The target is a ketosteroid isomerase-like protein from Actinomycetes. Its site consists of a helical face, a neighboring stretch of strand and several loop residues, and the binder is a 119-residue nanobody.

Target sequence: MSDYSPMPTEPENIPAALMERFNSGQADAMMGLYEEGAVFVTNSGVAVSDPADIRRELESFLALRLPMKAHARHLIVSGDIALILLDWELEGTGPNGQHVHLKGSATDIAHRGVDGRWRYRIDNPYGTRFREQY

Starting nanobody: QWQLVESGGGLVQAGGSLRLSCTASGFISSRYFVGWYRQTAGNEREWVAFILRIGVELYADSVKGRFTISRDNAKNTVYLQMNSLKPEDTAVYYCAARENADGWEPDYWGQGTPVTVSS

Predicted structure:
Amino acid sequence: MSDYSPMPTEPENIPAALMERFNSGQADAMMGLYEEGAVFVTNSGVAVSDPADIRRELESFLALRLPMKAHARHLIVSGDIALILLDWELEGTGPNGQHVHLKGSATDIAHRGVDGRWRYRIDNPYGTRFREQY
Amino acid sequence: QWQLVESGGGLVQAGGSLRLSCTASGFISSRYFVGWYRQTAGNEREWVAFILRIGVELYADSVKGRFTISRDNAKNTVYLQMNSLKPEDTAVYYCAARENADGWEPDYWGQGTPVTVSS
């Protein structure tokens, strides 16, 4: 039996699903957040869609072994599409015993699939940080 | 051959600043981390700073607040800005990288660039 719930049928429960799966530490659990064809925005601002590339990005977060707290600051639903502004943070003891506190504001798009469950179509954990250089 | 090349080392007075560069022969954005170690005479290499692919910057306590790591993916270069230098920062500085997010030991090392901080 898996240690995590299926993806939600209500979009308001997406942040809880994210936290549950992230805090499980399991990359397979995290991959279940995404629908087929989803993209992940990397730290360089490039969107990747190959599942292997998405997994590699997720593993880079998971390897810190820090618990996630997240809440949706803004959730806007239009039919089968949800826009999510999600404030997230990772805090705890990191590598070499040092304290680490990371935070960000994600700009995500979720989609309700034919099975009635909401999954990410676009995961951008970095939000609007990719601004043009002056 | 895939390589890391450091530059920017030298002699500087205490309280001064120095910027080290580490240029890779391949894409650094695919590495789990790129960063810096240093080695003083008679001691093991010690971790200084990492920058992770996800943008997280990690610092050893001895340099936190004084050193800043940064990355320019277009130039395949990682920088270490060293401010408020102390004589105990005298060391050979090595660029290092790890390919996968499955541990914290570097897979790749540069040849080192010496830094001397005089009183």

Residues are numbered sequentially along each chain, not by an antibody scheme. All structures and outcomes here are computed predictions, not measurements.

On the target, the helical face presents Glu57, Glu59, Ser60, Phe61, Ala63 and Leu64, the strand runs through Gln98, His99, Val100 and Leu102, and loops supply Asn43, Pro95, Asn96 and Tyr126. The starting nanobody meets this surface with all three CDRs, along with framework residues Trp47 and Arg71. Each mutant is made from, and compared with, the best design so far, called the parent sequence. Every change is in the binder.

The first mutant changes Ile54 to Met in CDR2. The isoleucine rests against target Ser60 and Phe61 and has a backbone hydrogen bond to Asn43. The predicted call is no real difference, so Ile54 stays. Methionine keeps those contacts, reaches target Leu64 and adds a backbone hydrogen bond to Tyr126, while binder Ala101 loses touch with target Glu59. The gains and the loss may simply offset each other.

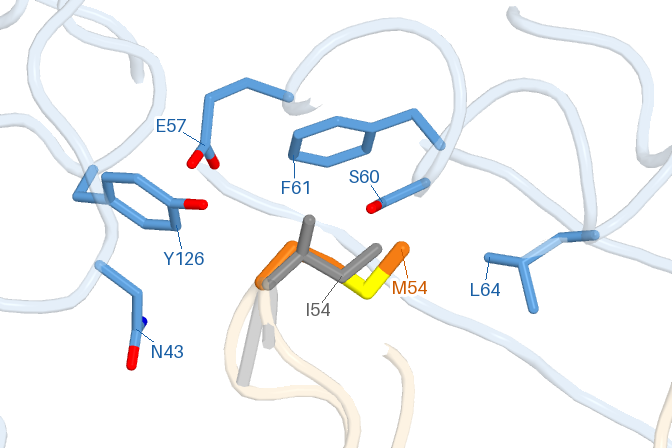
Ile54 to Met near target Asn43, Ser60, Phe61, Leu64 and Tyr126, with the old side chain gray, the new one orange and target residues blue. Here and below, any dashes link polar atoms that lie close in one sampled model; a bond that most other predictions lack is treated as absent in the text.

The next mutant combines Tyr32 to Phe, Arg53 to Ala, Trp104 to Phe and Asp107 to Gln. Tyr32 lies on target Ser60 and Ala63, Trp104 lies on target Leu64 and Pro95, and Asp107 has no lasting contact. Arg53 forms a salt bridge with target Glu57 and hydrogen bonds to Ser60 and the Arg56 backbone, but also sits close to the positive charge of Arg56.

In silico, the combination should raise affinity, and it becomes the parent sequence. Phe32 keeps the tyrosine's contacts, Ala53 only grazes target Asn43, Phe104 retains just Pro95, and Ile54 loses its bond to Asn43. Relief of charge repulsion or a less polar ring at position 32 could outweigh these losses, but this mutant cannot apportion the credit.

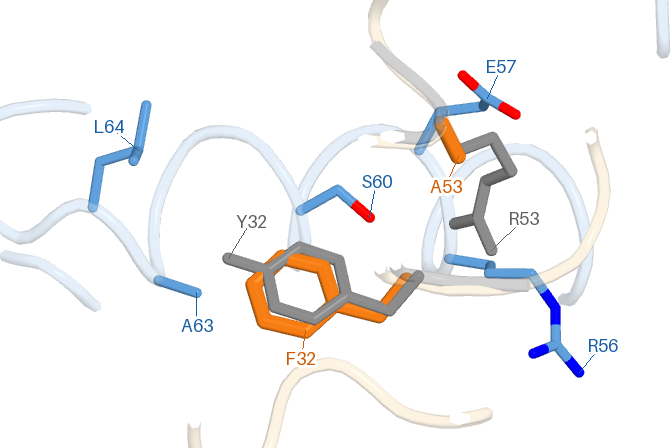
Arg53 to Ala and Tyr32 to Phe beside target Arg56, Glu57, Ser60, Ala63 and Leu64.

Phe32 to Tyr, on its own, returns a hydroxyl to the CDR1 ring that covers target Ser60 and Ala63. Next to the parent sequence, this mutant is predicted to bind far worse, and Phe32 stays. The nanobody can no longer be placed reliably, so there are no new contacts to read. The hydroxyl may be costly to bury against this part of the helix.

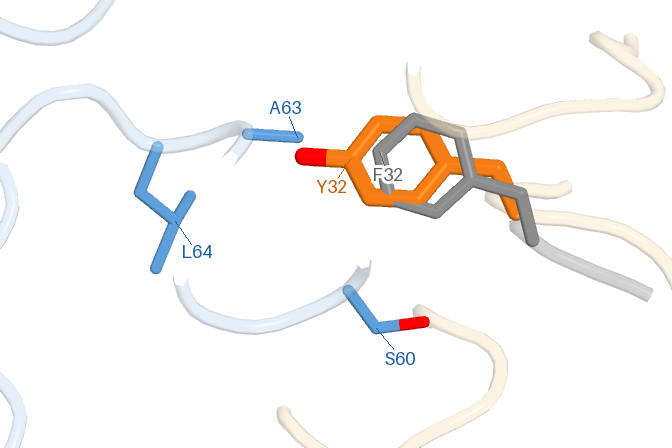
Phe32 to Tyr beside target Ser60, Ala63 and Leu64.

Another mutant joins Phe32 to Tyr with three CDR3 changes: Arg98 to Asn, Glu99 to Arg and Asp102 to Ser. Of the old residues, only Phe32 steadily touches the target, at Ser60 and Ala63. Predicted binding is greatly weakened relative to the parent sequence, which is retained. No dependable binding geometry emerges. The tyrosine could be enough to explain this, and rearranging the CDR3 charges does not rescue it.

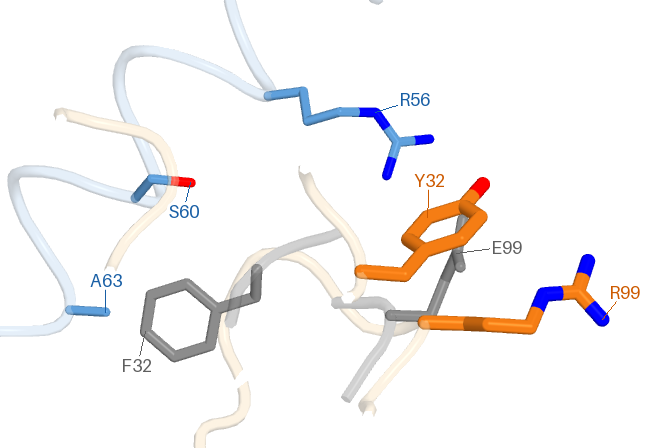
Phe32 to Tyr and Glu99 to Arg, laid onto the parent's pose, with target Arg56, Ser60 and Ala63.

Arg31 to Leu replaces a CDR1 residue that has no stable contact with the target. The computed call is better, and Leu31 is carried forward. The leucine just brushes target Arg56, while binder Phe104 gains contact with target Ala63. So little direct contact hardly explains the gain, though removing a positive charge in the vicinity of Arg56 plausibly helps.

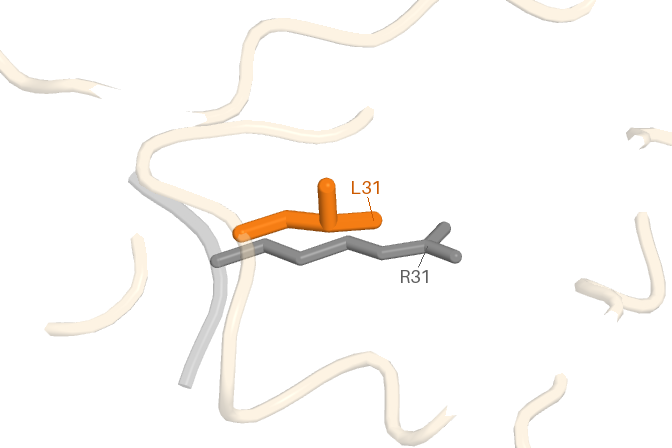
Arg31 to Leu in the binder, with no target residue near enough to be drawn.

With Leu31 in place, a mutant again changes Phe32 to Tyr, over target Ser60 and Ala63. In silico, this should lower affinity, and Phe32 is kept. Here the tyrosine holds both contacts and adds a hydrogen bond to the Ser60 backbone, while binder Ala101 loses target Glu59. The new bond may not repay the cost of taking the hydroxyl out of water.

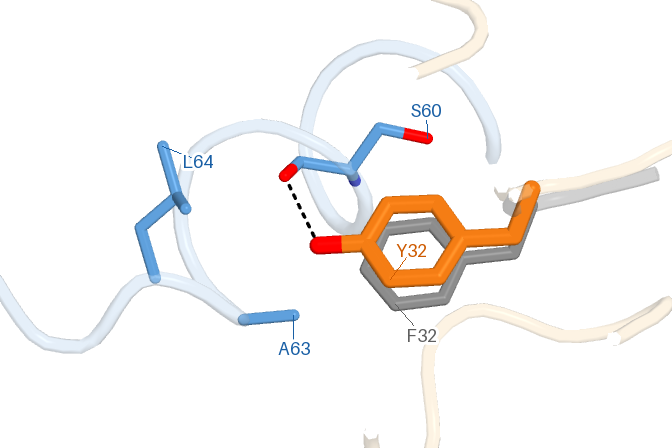
Phe32 to Tyr, shown with target Ser60, Ala63 and Leu64.

Ser29 to Val alters a CDR1 residue that only skims target Arg56. Compared with the parent sequence, the mutant is expected to bind far worse, so Ser29 remains. Its placement on the target is uncertain, and the serine's faint contact does not account for so large a loss. A branched, nonpolar side chain might disturb the loop that presents Phe32.

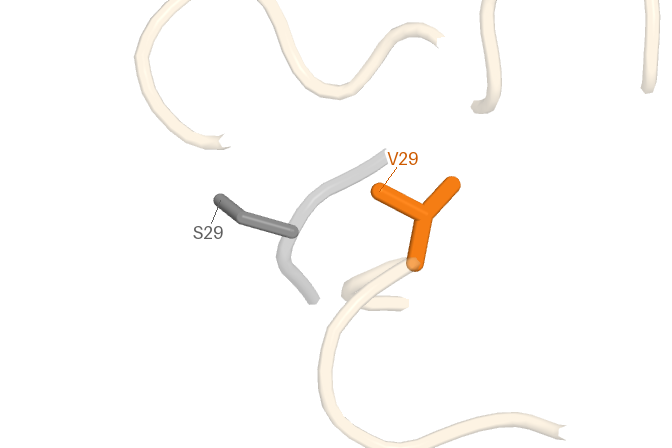
Ser29 to Val in the binder, with no target residue within drawing range.

Leu58 to Tyr enlarges a CDR2 side chain that sits against target Pro95 and Val100. Modelled binding is much weakened relative to the parent sequence, and Leu58 stays. The tyrosine keeps Val100 but trades Pro95 for Gln98, and other contacts move too. Binder Ile54 gains target Leu64 but loses the backbone hydrogen bond to Tyr126 that it has in the parent. Binder Val56 gains target Val100, while Leu52 and Phe104 lose target Leu64 and Ala63, respectively. The ring seems to fit only by unsettling its neighbors.

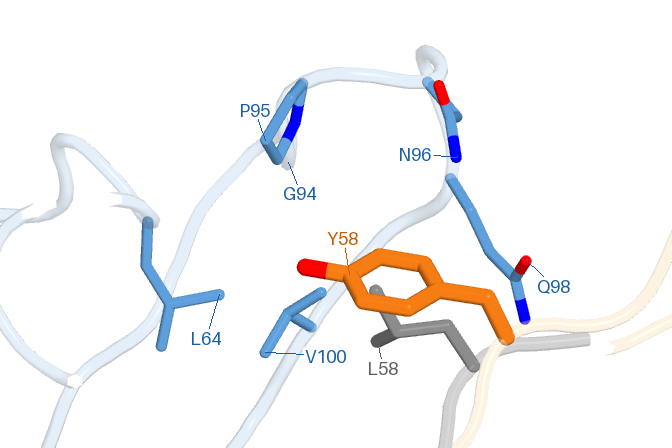
Leu58 to Tyr among target Leu64, Pro95, Asn96, Gln98 and Val100.

The next mutant carries Phe32 to Gln, Leu52 to Arg, Val56 to Trp and Ala101 to Tyr. On the target, Phe32 touches Ser60 and Ala63, Leu52 touches Leu64, Val56 touches Leu102, and Ala101 touches Glu59. The predicted call is far worse, and none of the changes is kept. No convincing complex forms in the prediction. Two nonpolar contacts become polar and two small residues become bulky, and either could be responsible.

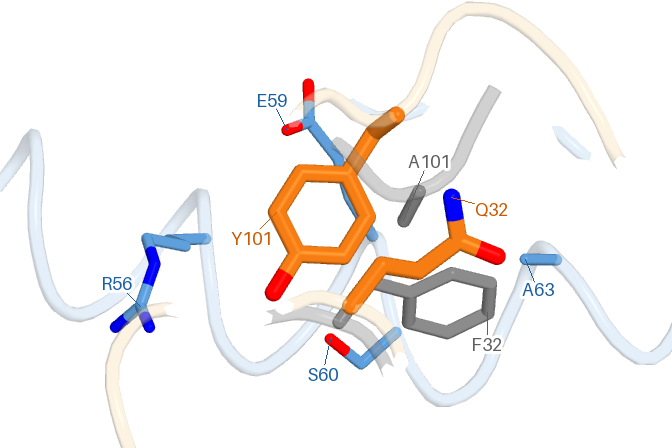
Ala101 to Tyr and Phe32 to Gln, laid onto the parent's pose, with target Arg56, Glu59, Ser60 and Ala63.

Leu31 to Ile, Phe32 to Tyr, Ile54 to Val and Gly55 to Ala come together. Leu31 and Gly55 lightly touch target Arg56 and Asn43, respectively. Phe32 covers target Ser60 and Ala63, and Ile54 meets target Ser60, Phe61 and Tyr126. In silico, the set should lower affinity sharply, and the parent sequence stands. The mutant has no trustworthy docked position. Each change is chemically modest, but Tyr32 is already unfavorable alone, so the other three cannot be judged.

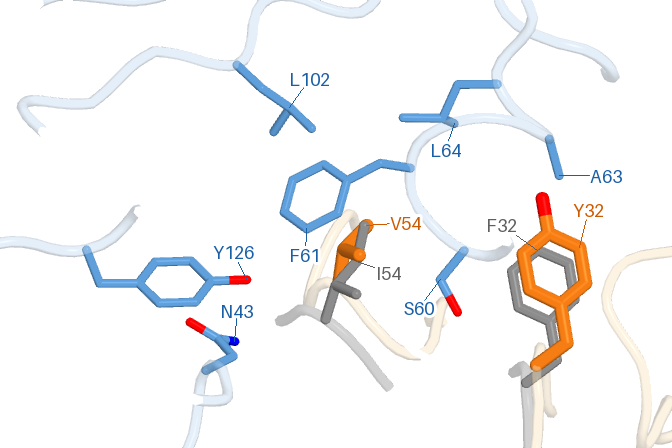
Ile54 to Val and Phe32 to Tyr near target Asn43, Ser60, Phe61, Ala63 and Tyr126.

Phe104 to Trp restores the starting residue at a CDR3 position now touching target Ala63 and Pro95. Next to the parent sequence, this mutant is predicted to bind better, and it becomes the new parent. Tryptophan keeps both contacts, adds target Leu64 and hydrogen bonds to the Ala63 backbone. The larger ring probably bridges helix and loop more fully, and its NH offers a donor that phenylalanine lacks. The earlier group containing Trp104 to Phe may therefore have gained in spite of that change.

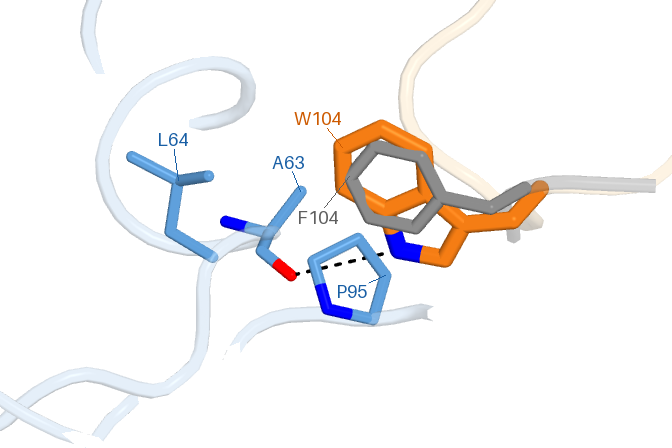
Phe104 to Trp against target Ala63, Leu64 and Pro95.

Ala101 to Val adds bulk where CDR3 leans on target Glu59. Computed binding is essentially unchanged relative to the parent sequence, so Ala101 stays. Valine touches the same residue and finds no new partner, which suggests room for a slightly larger side chain but no reward for it.

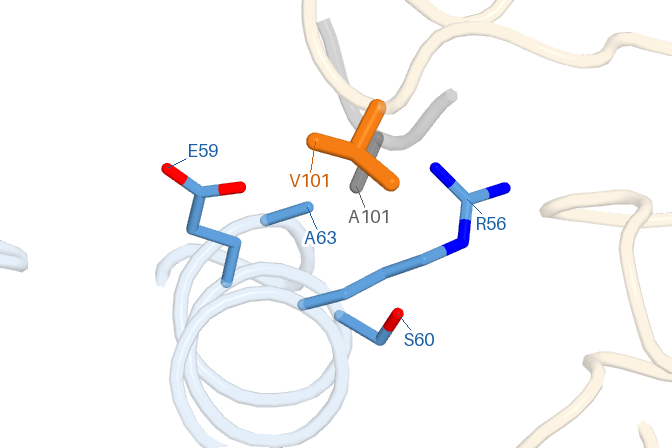
Ala101 to Val near target Arg56, Glu59, Ser60 and Ala63.

A further mutant combines Phe32 to Arg, Ile54 to Tyr, Leu58 to Tyr and Asn100 to Asp. Phe32 and Ile54 lie on the target helix around Ser60, Leu58 meets target Pro95 and Val100, and Asn100 has no consistent partner. The predicted call is far worse, and the set is dropped. The binding mode is unresolved. Three nonpolar contacts are altered at once, including Leu58 by a change that is costly alone, so no single cause can be assigned.

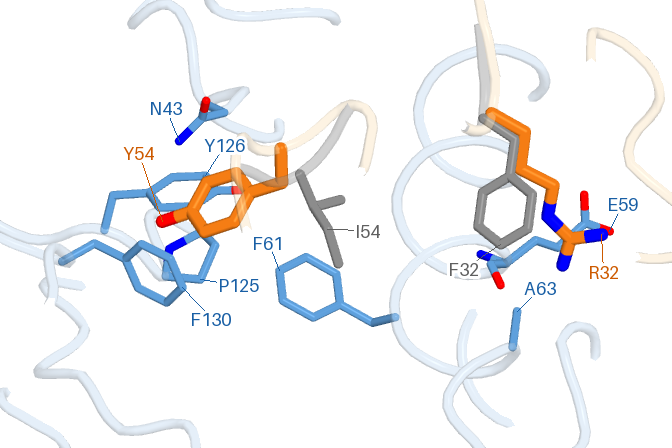
Ile54 to Tyr and Phe32 to Arg, laid onto the parent's pose, with target Asn43, Glu59, Phe61, Ala63 and Tyr126.

Ala101 to Arg puts a long, positive side chain at the position touching target Glu59. In silico, it should lower affinity, and Ala101 is retained. The arginine makes no salt bridge with Glu59. It hydrogen bonds to target Ser60, and the nanobody shifts. Binder Phe32 moves from target Ser60 to Leu64, Leu58 loses target Pro95, and Trp104 loses its bond to target Ala63. Framework Trp47 gains contact with target Pro95 and a backbone hydrogen bond to Asn96, apparently too little to compensate.

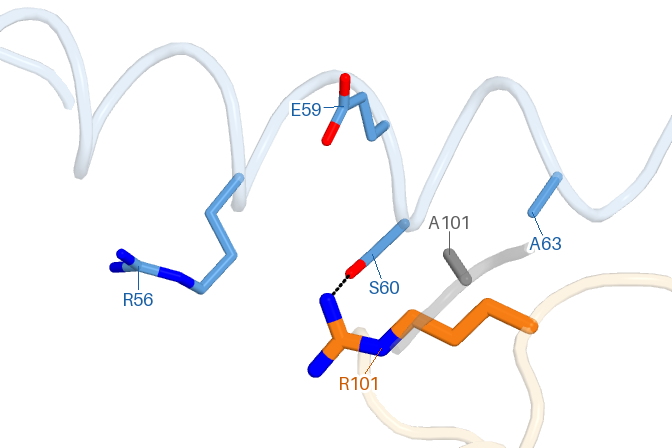
Ala101 to Arg near target Arg56, Glu59, Ser60 and Ala63.

The next set is Phe32 to Asp, Ala53 to Leu, Ile54 to Val and Gly55 to Asp. Phe32 and Ile54 share target Ser60 and reach Ala63 and Phe61, respectively, while Ala53 and Gly55 graze target Asn43. Against the parent sequence, the mutant is expected to bind far worse and is not kept. It cannot be positioned with any certainty. Replacing the ring at position 32 with a charge is a likely cause, though crowding in the CDR2 turn could contribute.

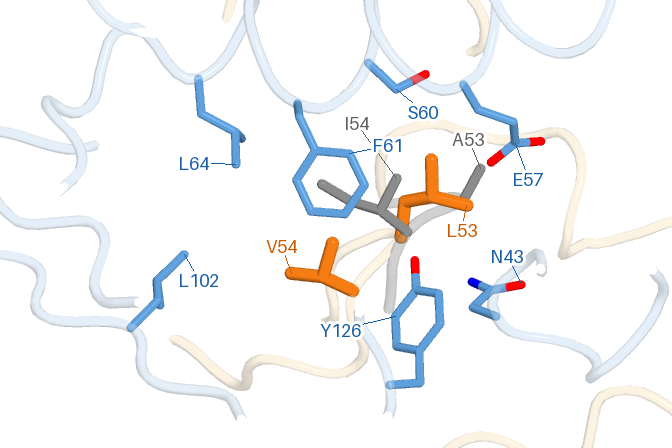
Ile54 to Val and Ala53 to Leu near target Asn43, Glu57, Ser60, Phe61 and Tyr126.

Phe32 to Thr, Phe50 to Asn, Leu58 to Thr and Ala101 to Asn make four positions more polar. Phe32 and Ala101 contact the target helix, Leu58 rests on target Pro95 and Val100, and Phe50 brushes target Asn96. Predicted binding is severely weakened relative to the parent sequence, which stays. No reliable arrangement of the two proteins results. Lost hydrophobic surface is a reasonable explanation, but the individual effects are not separable.

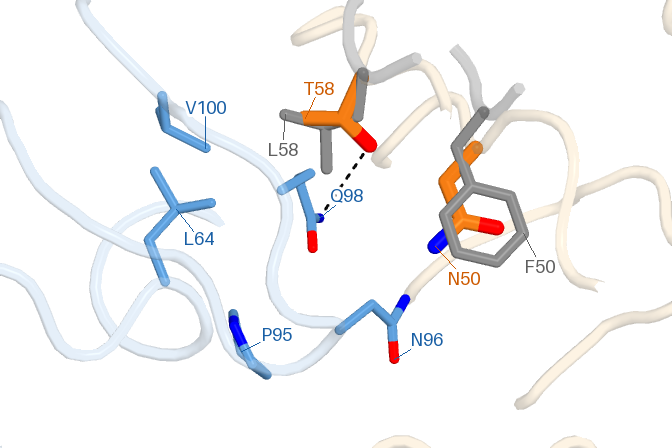
Leu58 to Thr and Phe50 to Asn near target Leu64, Pro95, Asn96, Gln98 and Val100.

Within CDR3, one mutant combines Arg98 to Asn, Glu99 to Arg, Trp104 to Phe and Gln107 to Asp. Only Trp104 has steady target contacts, with Ala63, Leu64 and Pro95. The computed call is far worse, and the parent sequence is kept. Phe104 holds only Pro95, the other three still have no lasting contact, and binder Ile54 regains a backbone hydrogen bond to target Asn43. Losing the tryptophan probably explains part of the drop, and the other changes may affect loop shape or charge.

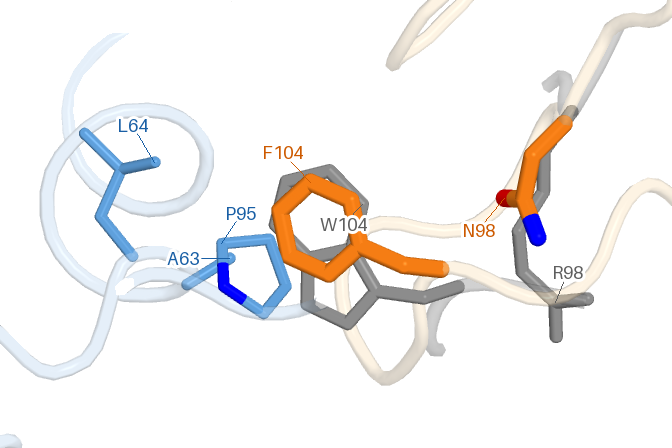
Trp104 to Phe and Arg98 to Asn, with target Ala63, Leu64 and Pro95.

The best design in the series is the Phe104 to Trp mutant. It differs from the start by Arg31 to Leu, Tyr32 to Phe, Arg53 to Ala and Asp107 to Gln. Its interface is modelled with confidence, and it is predicted to bind far better than the starting nanobody.

Final sequence: QWQLVESGGGLVQAGGSLRLSCTASGFISSLFFVGWYRQTAGNEREWVAFILAIGVELYADSVKGRFTISRDNAKNTVYLQMNSLKPEDTAVYYCAARENADGWEPQYWGQGTPVTVSS

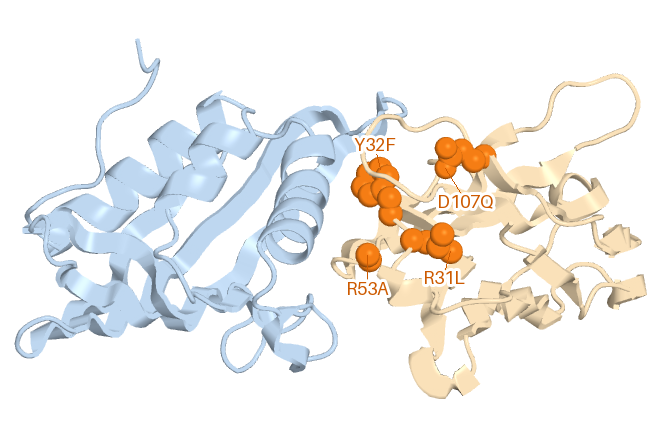
The whole final complex, with the target pale blue, the binder pale orange and the side chains that differ from the start as orange spheres.

The predictions favor a largely nonpolar binding face that spans the target helix and the region around Pro95. The best-supported choices are Phe32 over target Ser60 and Ala63, Leu58 against target Pro95 and Val100, and Trp104 across target Ala63, Leu64 and Pro95, with its hydrogen bond to the backbone. Binder position 54 accepts isoleucine or methionine against target Phe61, and position 101 suits a small residue such as alanine or valine. Binder Trp47, Leu52 and Val56 complete the interface, although none is tested alone.

Near target Arg56, the predictions favor leucine over arginine at binder position 31. Ala53 fits the same reasoning, but neither it nor Gln107 is isolated. The changes to avoid are tyrosine at 32 or 58, valine at 29, arginine at 101 and the smaller phenylalanine ring at 104. At this site, an added hydrogen bond or an apparently complementary charge is not expected to help if it disturbs the existing packing.